Side-chain substitutions in a minibinder against a bacterial cysteine methyltransferase

Target cysteine methyltransferase: MSWSEQVKTWVKRIPAGRVATYGQIAALSGHPRASRQVGTILRASQEDALPWHRVLNAQGEVSTWKLGVGDLQMARLEAEGIVFEAGKCDLKRFLWQPETELLLG

Starting binder, 85 residues: MEEEELRRLLLELLSILYEILEEIRRKSKDEDDKEFAAEIVRAIEEARSNPSGSAKSLKELLIMALAFIIWIDEDDDDAEEEEEQ

Co-folded model of the target and the binder:
Amino acid sequence: MSWSEQVKTWVKRIPAGRVATYGQIAALSGHPRASRQVGTILRASQEDALPWHRVLNAQGEVSTWKLGVGDLQMARLEAEGIVFEAGKCDLKRFLWQPETELLLG
Amino acid sequence: MEEEELRRLLLELLSILYEILEEIRRKSKDEDDKEFAAEIVRAIEEARSNPSGSAKSLKELLIMALAFIIWIDEDDDDAEEEEEQ
Repeated sequence: MSWSEQVKTWVKRIPAGRVATYGQIAALSGHPRASRQVGTILRASQEDALPWHRVLNAQGEVSTWKLGVGDLQMARLEAEGIVFEAGKCDLKRFLWQPETELLLG
Repeated sequence: MEEEELRRLLLELLSILYEILEEIRRKSKDEDDKEFAAEIVRAIEEARSNPSGSAKSLKELLIMALAFIIWIDEDDDDAEEEEEQ
């Protein structure tokens, strides 16, 4: 499974109502220092159903690479029950904590 | 425009980026950047030799290559993300 496919597989597992960080996905994908590459993979993905909106930075902030994209991401997360205050999600409350037992790799 | 013509154009763009990606792979001090660049280079090589790939997969590869190259040169949310208290 390619690096890109590993990242997408983990991102697809984030449940609605939870979020992950780029660094968390990087670690789960076997490249714990490579949060930048996770962002690149998600930006490039042409997969319509990929829940990339559930991935935030380490401060709980949405993406700001283009005007309006962060607003859309925030709105989608709010519809799933995530709360933002001053542009930040409380990661202590909403961070996905996947069960890591029995992970195949 | 036909998908085959689009595929050809995308492959030409990827060929231009190929040289830049190879230089990153050889010169980068970051092992994850080297590995990521190598994966993209490999995917470009496979796409060149196999006409069965879709234009959609080439678009993803192109966007990934461009974003990676630009991100190395510019500030990135990943770098800000790792900066914590």

The site is largely helical. The target offers nonpolar surface at Trp3, Ile41 and Ala44, alongside polar Gln37 and Thr40 and positively charged Lys8, Arg36 and Arg43. The binder meets it mainly through helix 2, which carries Phe36, and helix 3, which carries Glu60, Ile63 and Met64. All structures and outcomes here come from comparing computed predictions, not from measurement. Each candidate is built on the running best and judged against it.

1. Introducing F36Y, M64Y and F68W into the binder greatly decreases its predicted affinity. Originally, Phe36 rests against target Trp3, Gln37, Thr40 and Ile41, Met64 against Ile41 and Ala44, and Phe68 grazes Thr40. The candidate cannot be placed reliably on the target. Larger side chains may crowd this patch, but their separate effects are unknown.

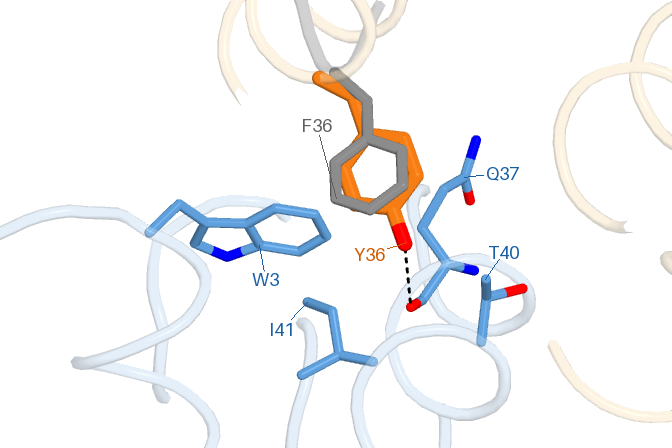
F36Y is shown with the old side chain gray, the new one orange, and target Trp3, Gln37, Thr40 and Ile41 blue. Each close-up shows one of several predicted models, with close polar atoms joined by dashes; only those that persist from model to model count as bonds in the text.

2. If E60T is made, binding is predicted to be much poorer. Binder Glu60 forms a salt bridge with target Lys8, hydrogen-bonds to the Gln46 backbone and lies against Ala44 and Ser45. With threonine, no dependable binding arrangement emerges, plausibly because this short, neutral side chain lacks both the reach and the charge.

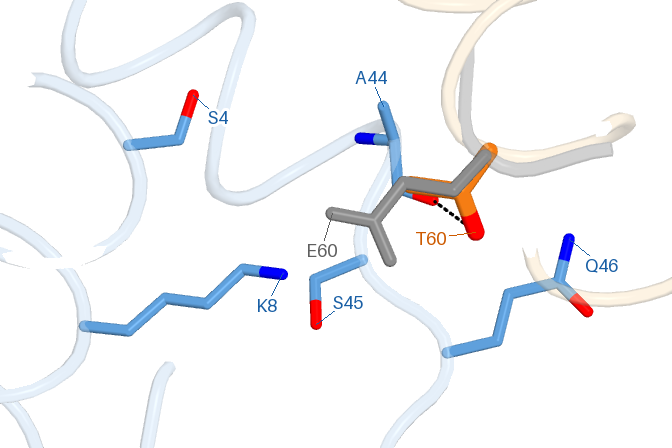
E60T is shown near target Lys8, Ala44, Ser45 and Gln46.

3. Once E60N is introduced, the design is expected to become a far weaker binder, and its placement is again uncertain. Asparagine can hydrogen-bond, but it is shorter than glutamate and cannot form a salt bridge with target Lys8. Polarity alone appears insufficient here.

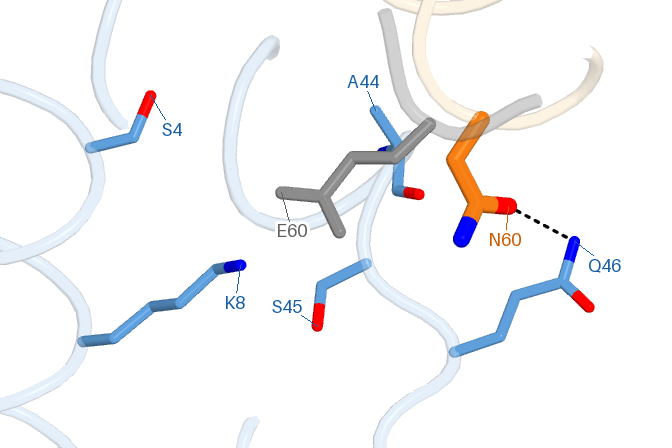
E60N is shown near target Lys8, Ala44, Ser45 and Gln46.

4. Following D33T, E35Y and D78Q, the binder is predicted to hold the target much less tightly. Position 33 loses its hydrogen bond to target Gln37, and position 78 its faint contact with target Tyr22. Tyr35 lies against target Trp3 and His31 but lacks glutamate's hydrogen bond to His31. The binder shifts, and although new contacts form, its Phe36 leaves target Thr40 and Ile41.

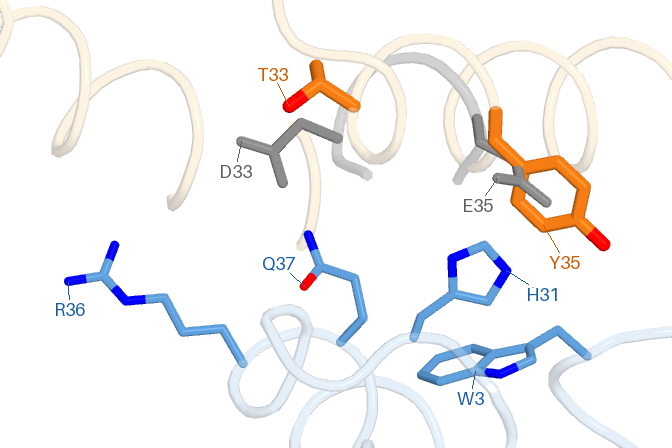
E35Y and D33T appear with target Trp3, His31, Arg36 and Gln37.

5. As a result of W71E, predicted affinity is gained. Binder Trp71 lies against target Arg36 and Gln37, whereas Glu71, with the binder repositioned, hydrogen-bonds to Thr40 and forms a salt bridge with Arg43. A carboxylate seems to suit this arginine-rich edge better than a large ring does. This candidate becomes the running best.

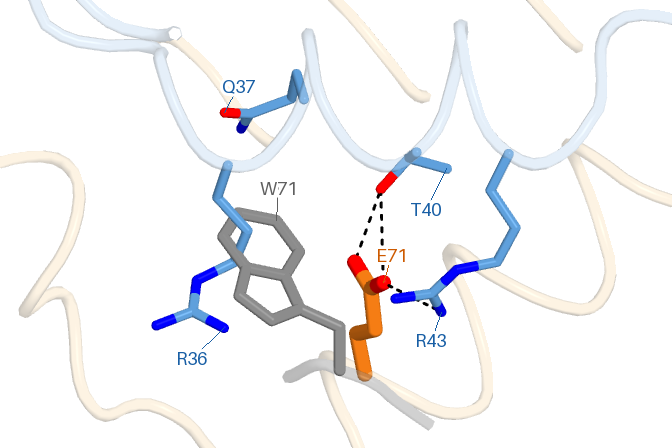
W71E appears with target Arg36, Gln37, Thr40 and Arg43.

6. Introducing D32F sharply decreases computed affinity. In the running best, Asp32 forms a salt bridge with target Arg33 and touches Ala34. Phe32 instead leans on target His31 and Arg33, while binder Glu35 loses its packing against Trp3 and His31. The ring may disturb its neighbour as well as removing a charge pair.

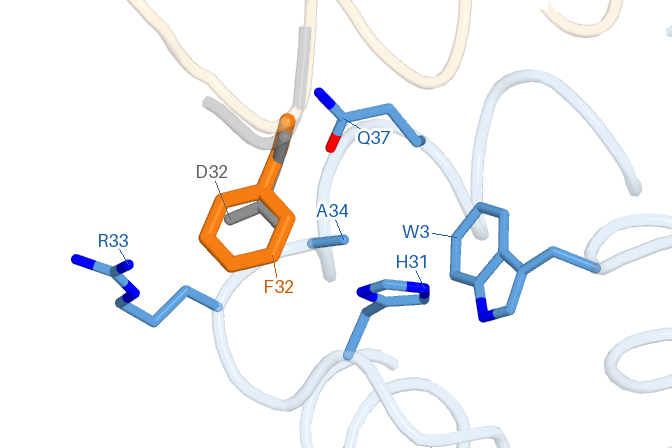
D32F is shown beside target Trp3, His31, Arg33 and Ala34.

7. If E2S, D32N and A43K are made, binding is expected to be better. Asn32 gives up the salt bridge to target Arg33, keeps Ala34 and adds Trp3. Lys43 hydrogen-bonds to target Ser2, which alanine does not reach, while binder position 2 has no stable contact either way. No single substitution can be credited, and all three are carried forward.

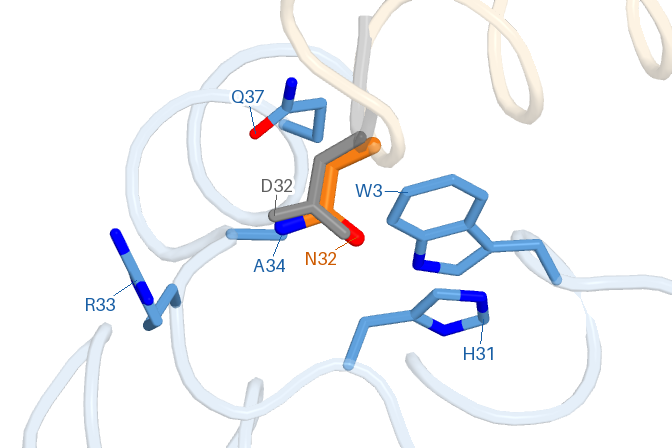
D32N is shown beside target Trp3, Arg33 and Ala34.

8. Once N32W, D33Y and E71H are introduced, the design becomes a much weaker binder in the prediction. Trp32 adds contact with target His31, but Tyr33 loses the salt bridge to target Arg36 and the hydrogen bond to Gln37. His71 likewise loses the bonds to target Thr40 and Arg43, and the binder shifts. Removing acids that face arginines probably contributes.

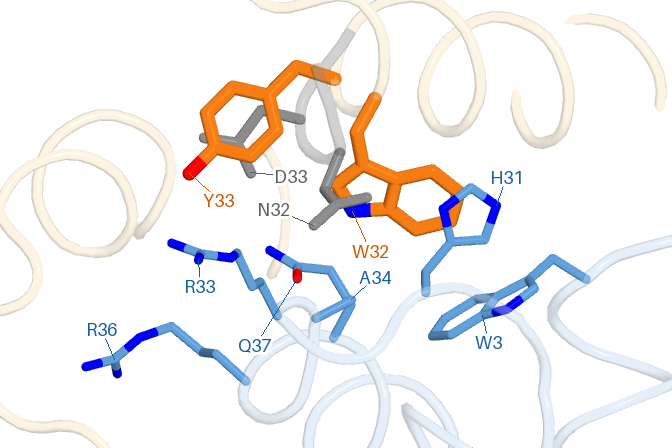
N32W and D33Y appear with target Trp3, His31, Arg36 and Gln37.

9. Following A67L, the binder is predicted to bind more tightly. Ala67 only grazes target Thr40, whereas Leu67 reaches target Arg43 and Ala44. The longer nonpolar side chain likely fills spare room, outweighing the lost packing of binder Glu71 against target Arg36. A67L joins the running best.

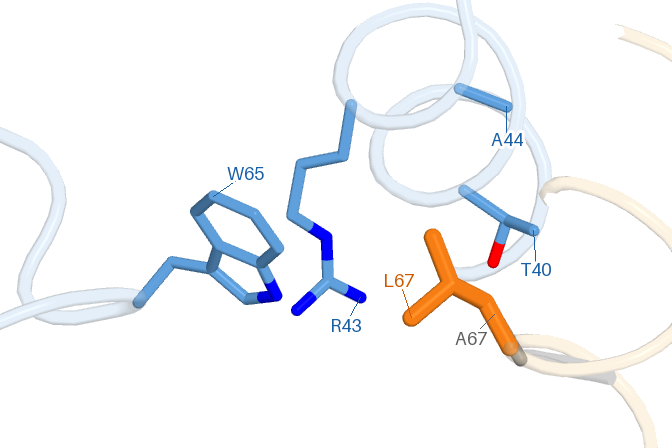
A67L is shown near target Thr40, Arg43 and Ala44.

10. As a result of D33G, E39R and L67A, much of the predicted affinity is lost. No reliable complex emerges, so only the old contacts can guide interpretation. The substitutions undo the favorable leucine, remove Asp33 from target Arg36 and Gln37, and replace Glu39, which hydrogen-bonds to the target backbone at Trp3 and Ser4. Arginine's side chain cannot accept such bonds.

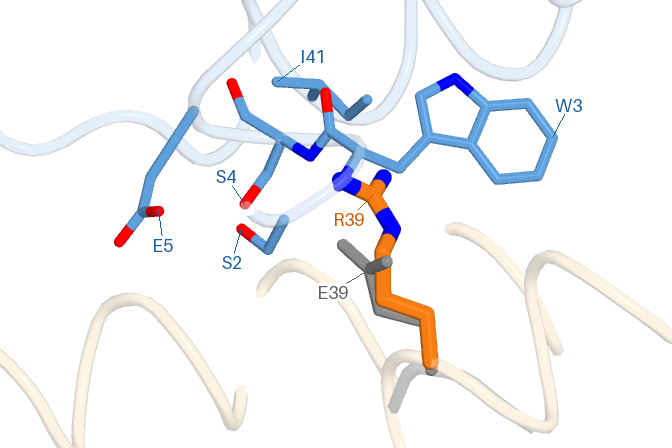
E39R, overlaid on the earlier design's pose, appears with target Ser2, Trp3 and Ser4.

11. Introducing K27N, K34R and I72A leaves predicted affinity essentially unchanged. Binder positions 27 and 34 make no lasting target contact, and position 72 only brushes target Arg36 with either side chain. The running best stands.

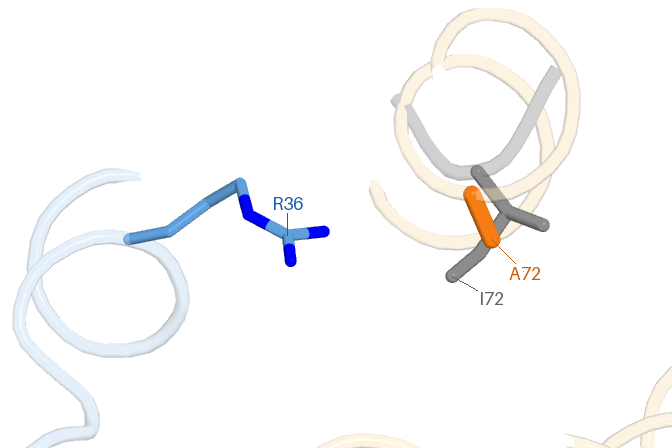
I72A is shown with target Arg36.

12. If G53T is made, binding is expected to be comparable. Neither glycine nor threonine engages the target from this binder loop, and the substitution is not kept.

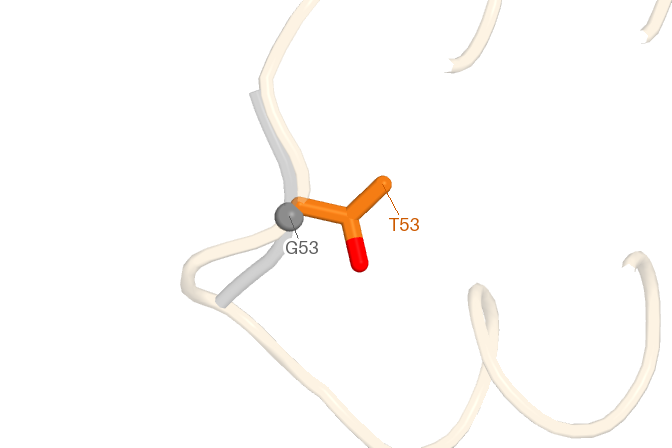
G53T is shown with no target residue near enough to draw.

13. Once S49R is introduced, the modelled binder is neither appreciably tighter nor weaker. Even the long arginine finds no stable target partner from this part of helix 2, and Ser49 stays.

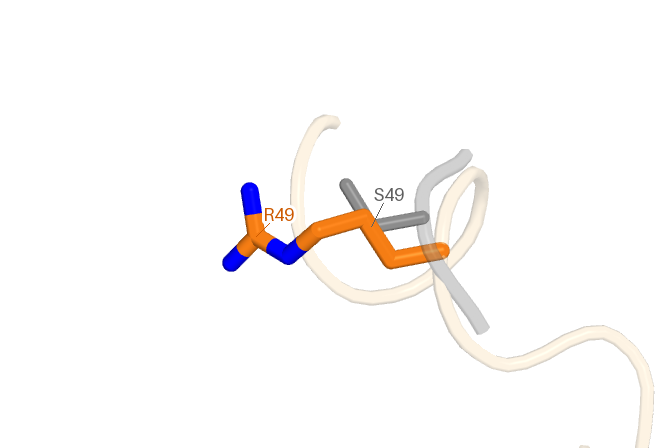
S49R is shown with no target residue within drawing range.

14. Following F36L, F68L and I70K, the binder is expected to bind more tightly. Leu36 retains target Trp3, Gln37 and Ile41 but releases Thr40. Position 68 still skims target Thr40, and position 70 remains unengaged. Elsewhere, binder Asp30 gains a salt bridge to target Arg36, Asn32 meets Gln37, and Lys43 hydrogen-bonds to Ser4. Smaller side chains may let these neighbours settle, though no substitution is tested alone. All three are kept.

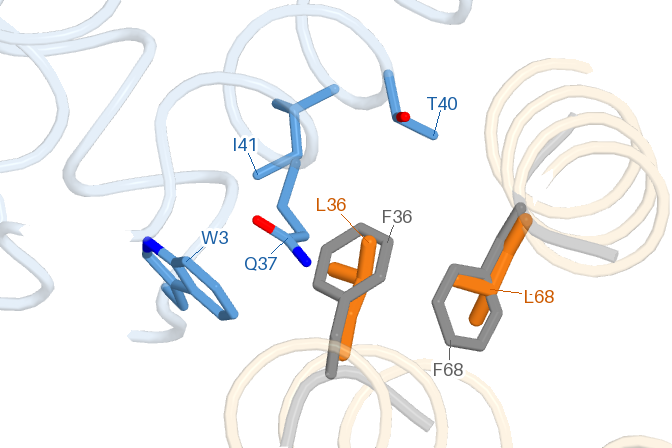
F36L and F68L appear with target Trp3, Gln37, Thr40 and Ile41.

15. As a result of N32E, L36E and L67V, computed affinity falls steeply, and the binder's position becomes uncertain. Asn32 and Leu36 both adjoin target Trp3, so glutamates would bring charge against nonpolar surface. Valine may also fall short of target Arg43, which Leu67 reaches.

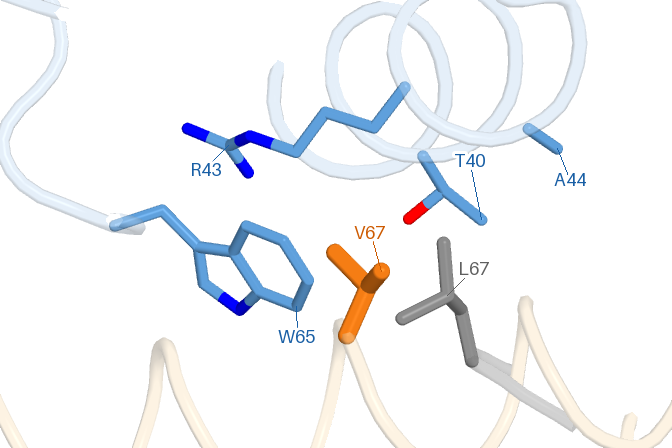
L67V is shown near target Thr40, Arg43 and Ala44.

16. Introducing E39L, E60K and I63T greatly decreases predicted affinity and leaves no trustworthy complex. Leucine cannot reproduce the hydrogen bonds of Glu39 to target Trp3 and Ser4. Lys60 would face a like charge at target Lys8, and threonine offers target Ala44 less nonpolar surface than Ile63 does. Any of these could contribute.

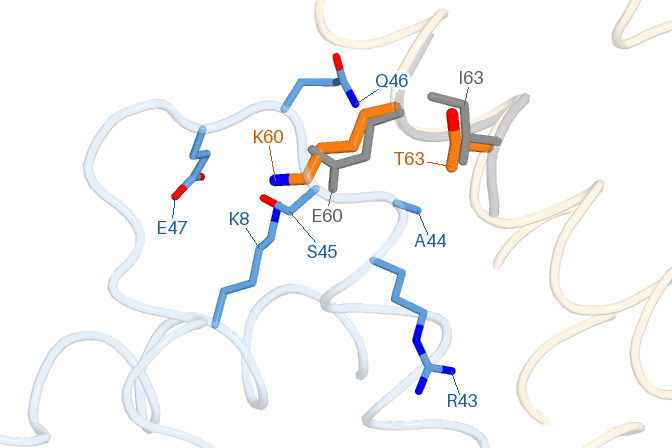
E60K and I63T, overlaid on the earlier design's pose, appear with target Lys8, Ala44 and Gln46.

17. If D30Y, K43H and M64W are made, binding is predicted to be far poorer. Tyr30 loses the salt bridge to target Arg36, and His43 the hydrogen bonds to target Ser2 and Ser4. Trp64 keeps methionine's contacts and adds target Thr40, but binder Lys56 loses its salt bridge to target Asp48. The extra packing apparently does not repay the polar losses.

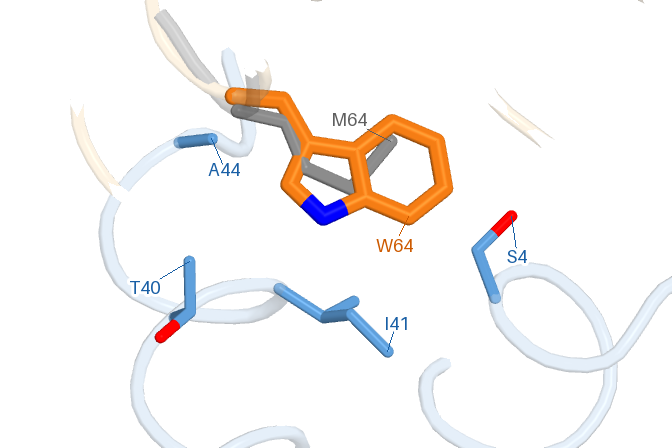
M64W appears with target Ser4, Thr40, Ile41 and Ala44.

18. Once L36A, K59R and E84M are introduced, the design is expected to be a much weaker binder, with no well-defined placement. Alanine probably leaves a gap where Leu36 meets target Trp3, Gln37 and Ile41. That effect cannot be separated from replacing Lys59, which touches target Gln46, or Glu84, which has no stable contact.

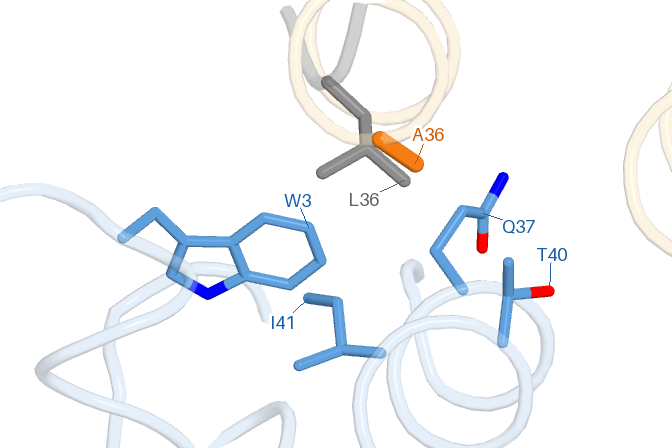
L36A appears with target Trp3, Gln37, Thr40 and Ile41.

The overall best is candidate 14, which carries E2S, D32N, F36L, A43K, A67L, F68L, I70K and W71E. It is predicted to bind far better than the starting design, and its interface is modelled with confidence.

Final binder: MSEEELRRLLLELLSILYEILEEIRRKSKDENDKELAAEIVRKIEEARSNPSGSAKSLKELLIMALLLIKEIDEDDDDAEEEEEQ

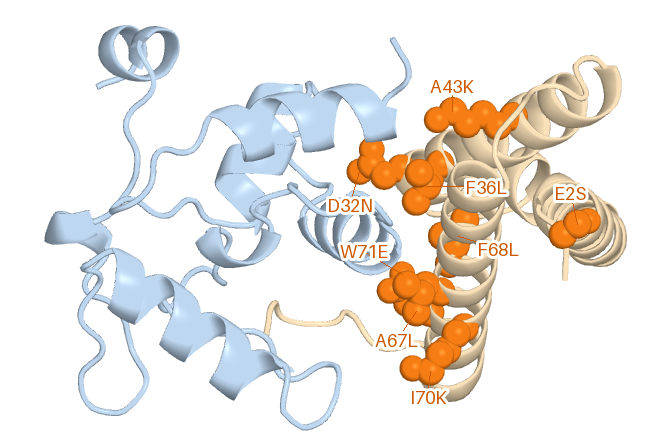
The final complex shows the target in pale blue and the binder in pale orange, with side chains that differ from the start as orange spheres.

The predictions favor a nonpolar centre of moderate bulk: binder Leu36 against target Trp3 and Ile41, Ile63 and Met64 around target Ala44, and Leu67 against target Arg43. Around it they favor acids facing the target's positive charges, with binder Glu60 at Lys8, and binder Asp30, Asp33, Glu71 and Asp75 gathered at Arg36 in the final model. Binder Glu39 and Lys43 hydrogen-bond to the target's first few residues, Glu35 bonds to target His31, and compact Asn32 fits beside target Trp3.

The clearest things to avoid, each tested alone, are a short neutral residue at binder position 60 and phenylalanine at 32. Combined substitutions also argue, less directly, against alanine or a charge at 36, aromatic residues at 64, and loss of the acids at 33 and 39. The substitutions tried at binder positions 27, 34, 49, 53 and 72 make little predicted difference.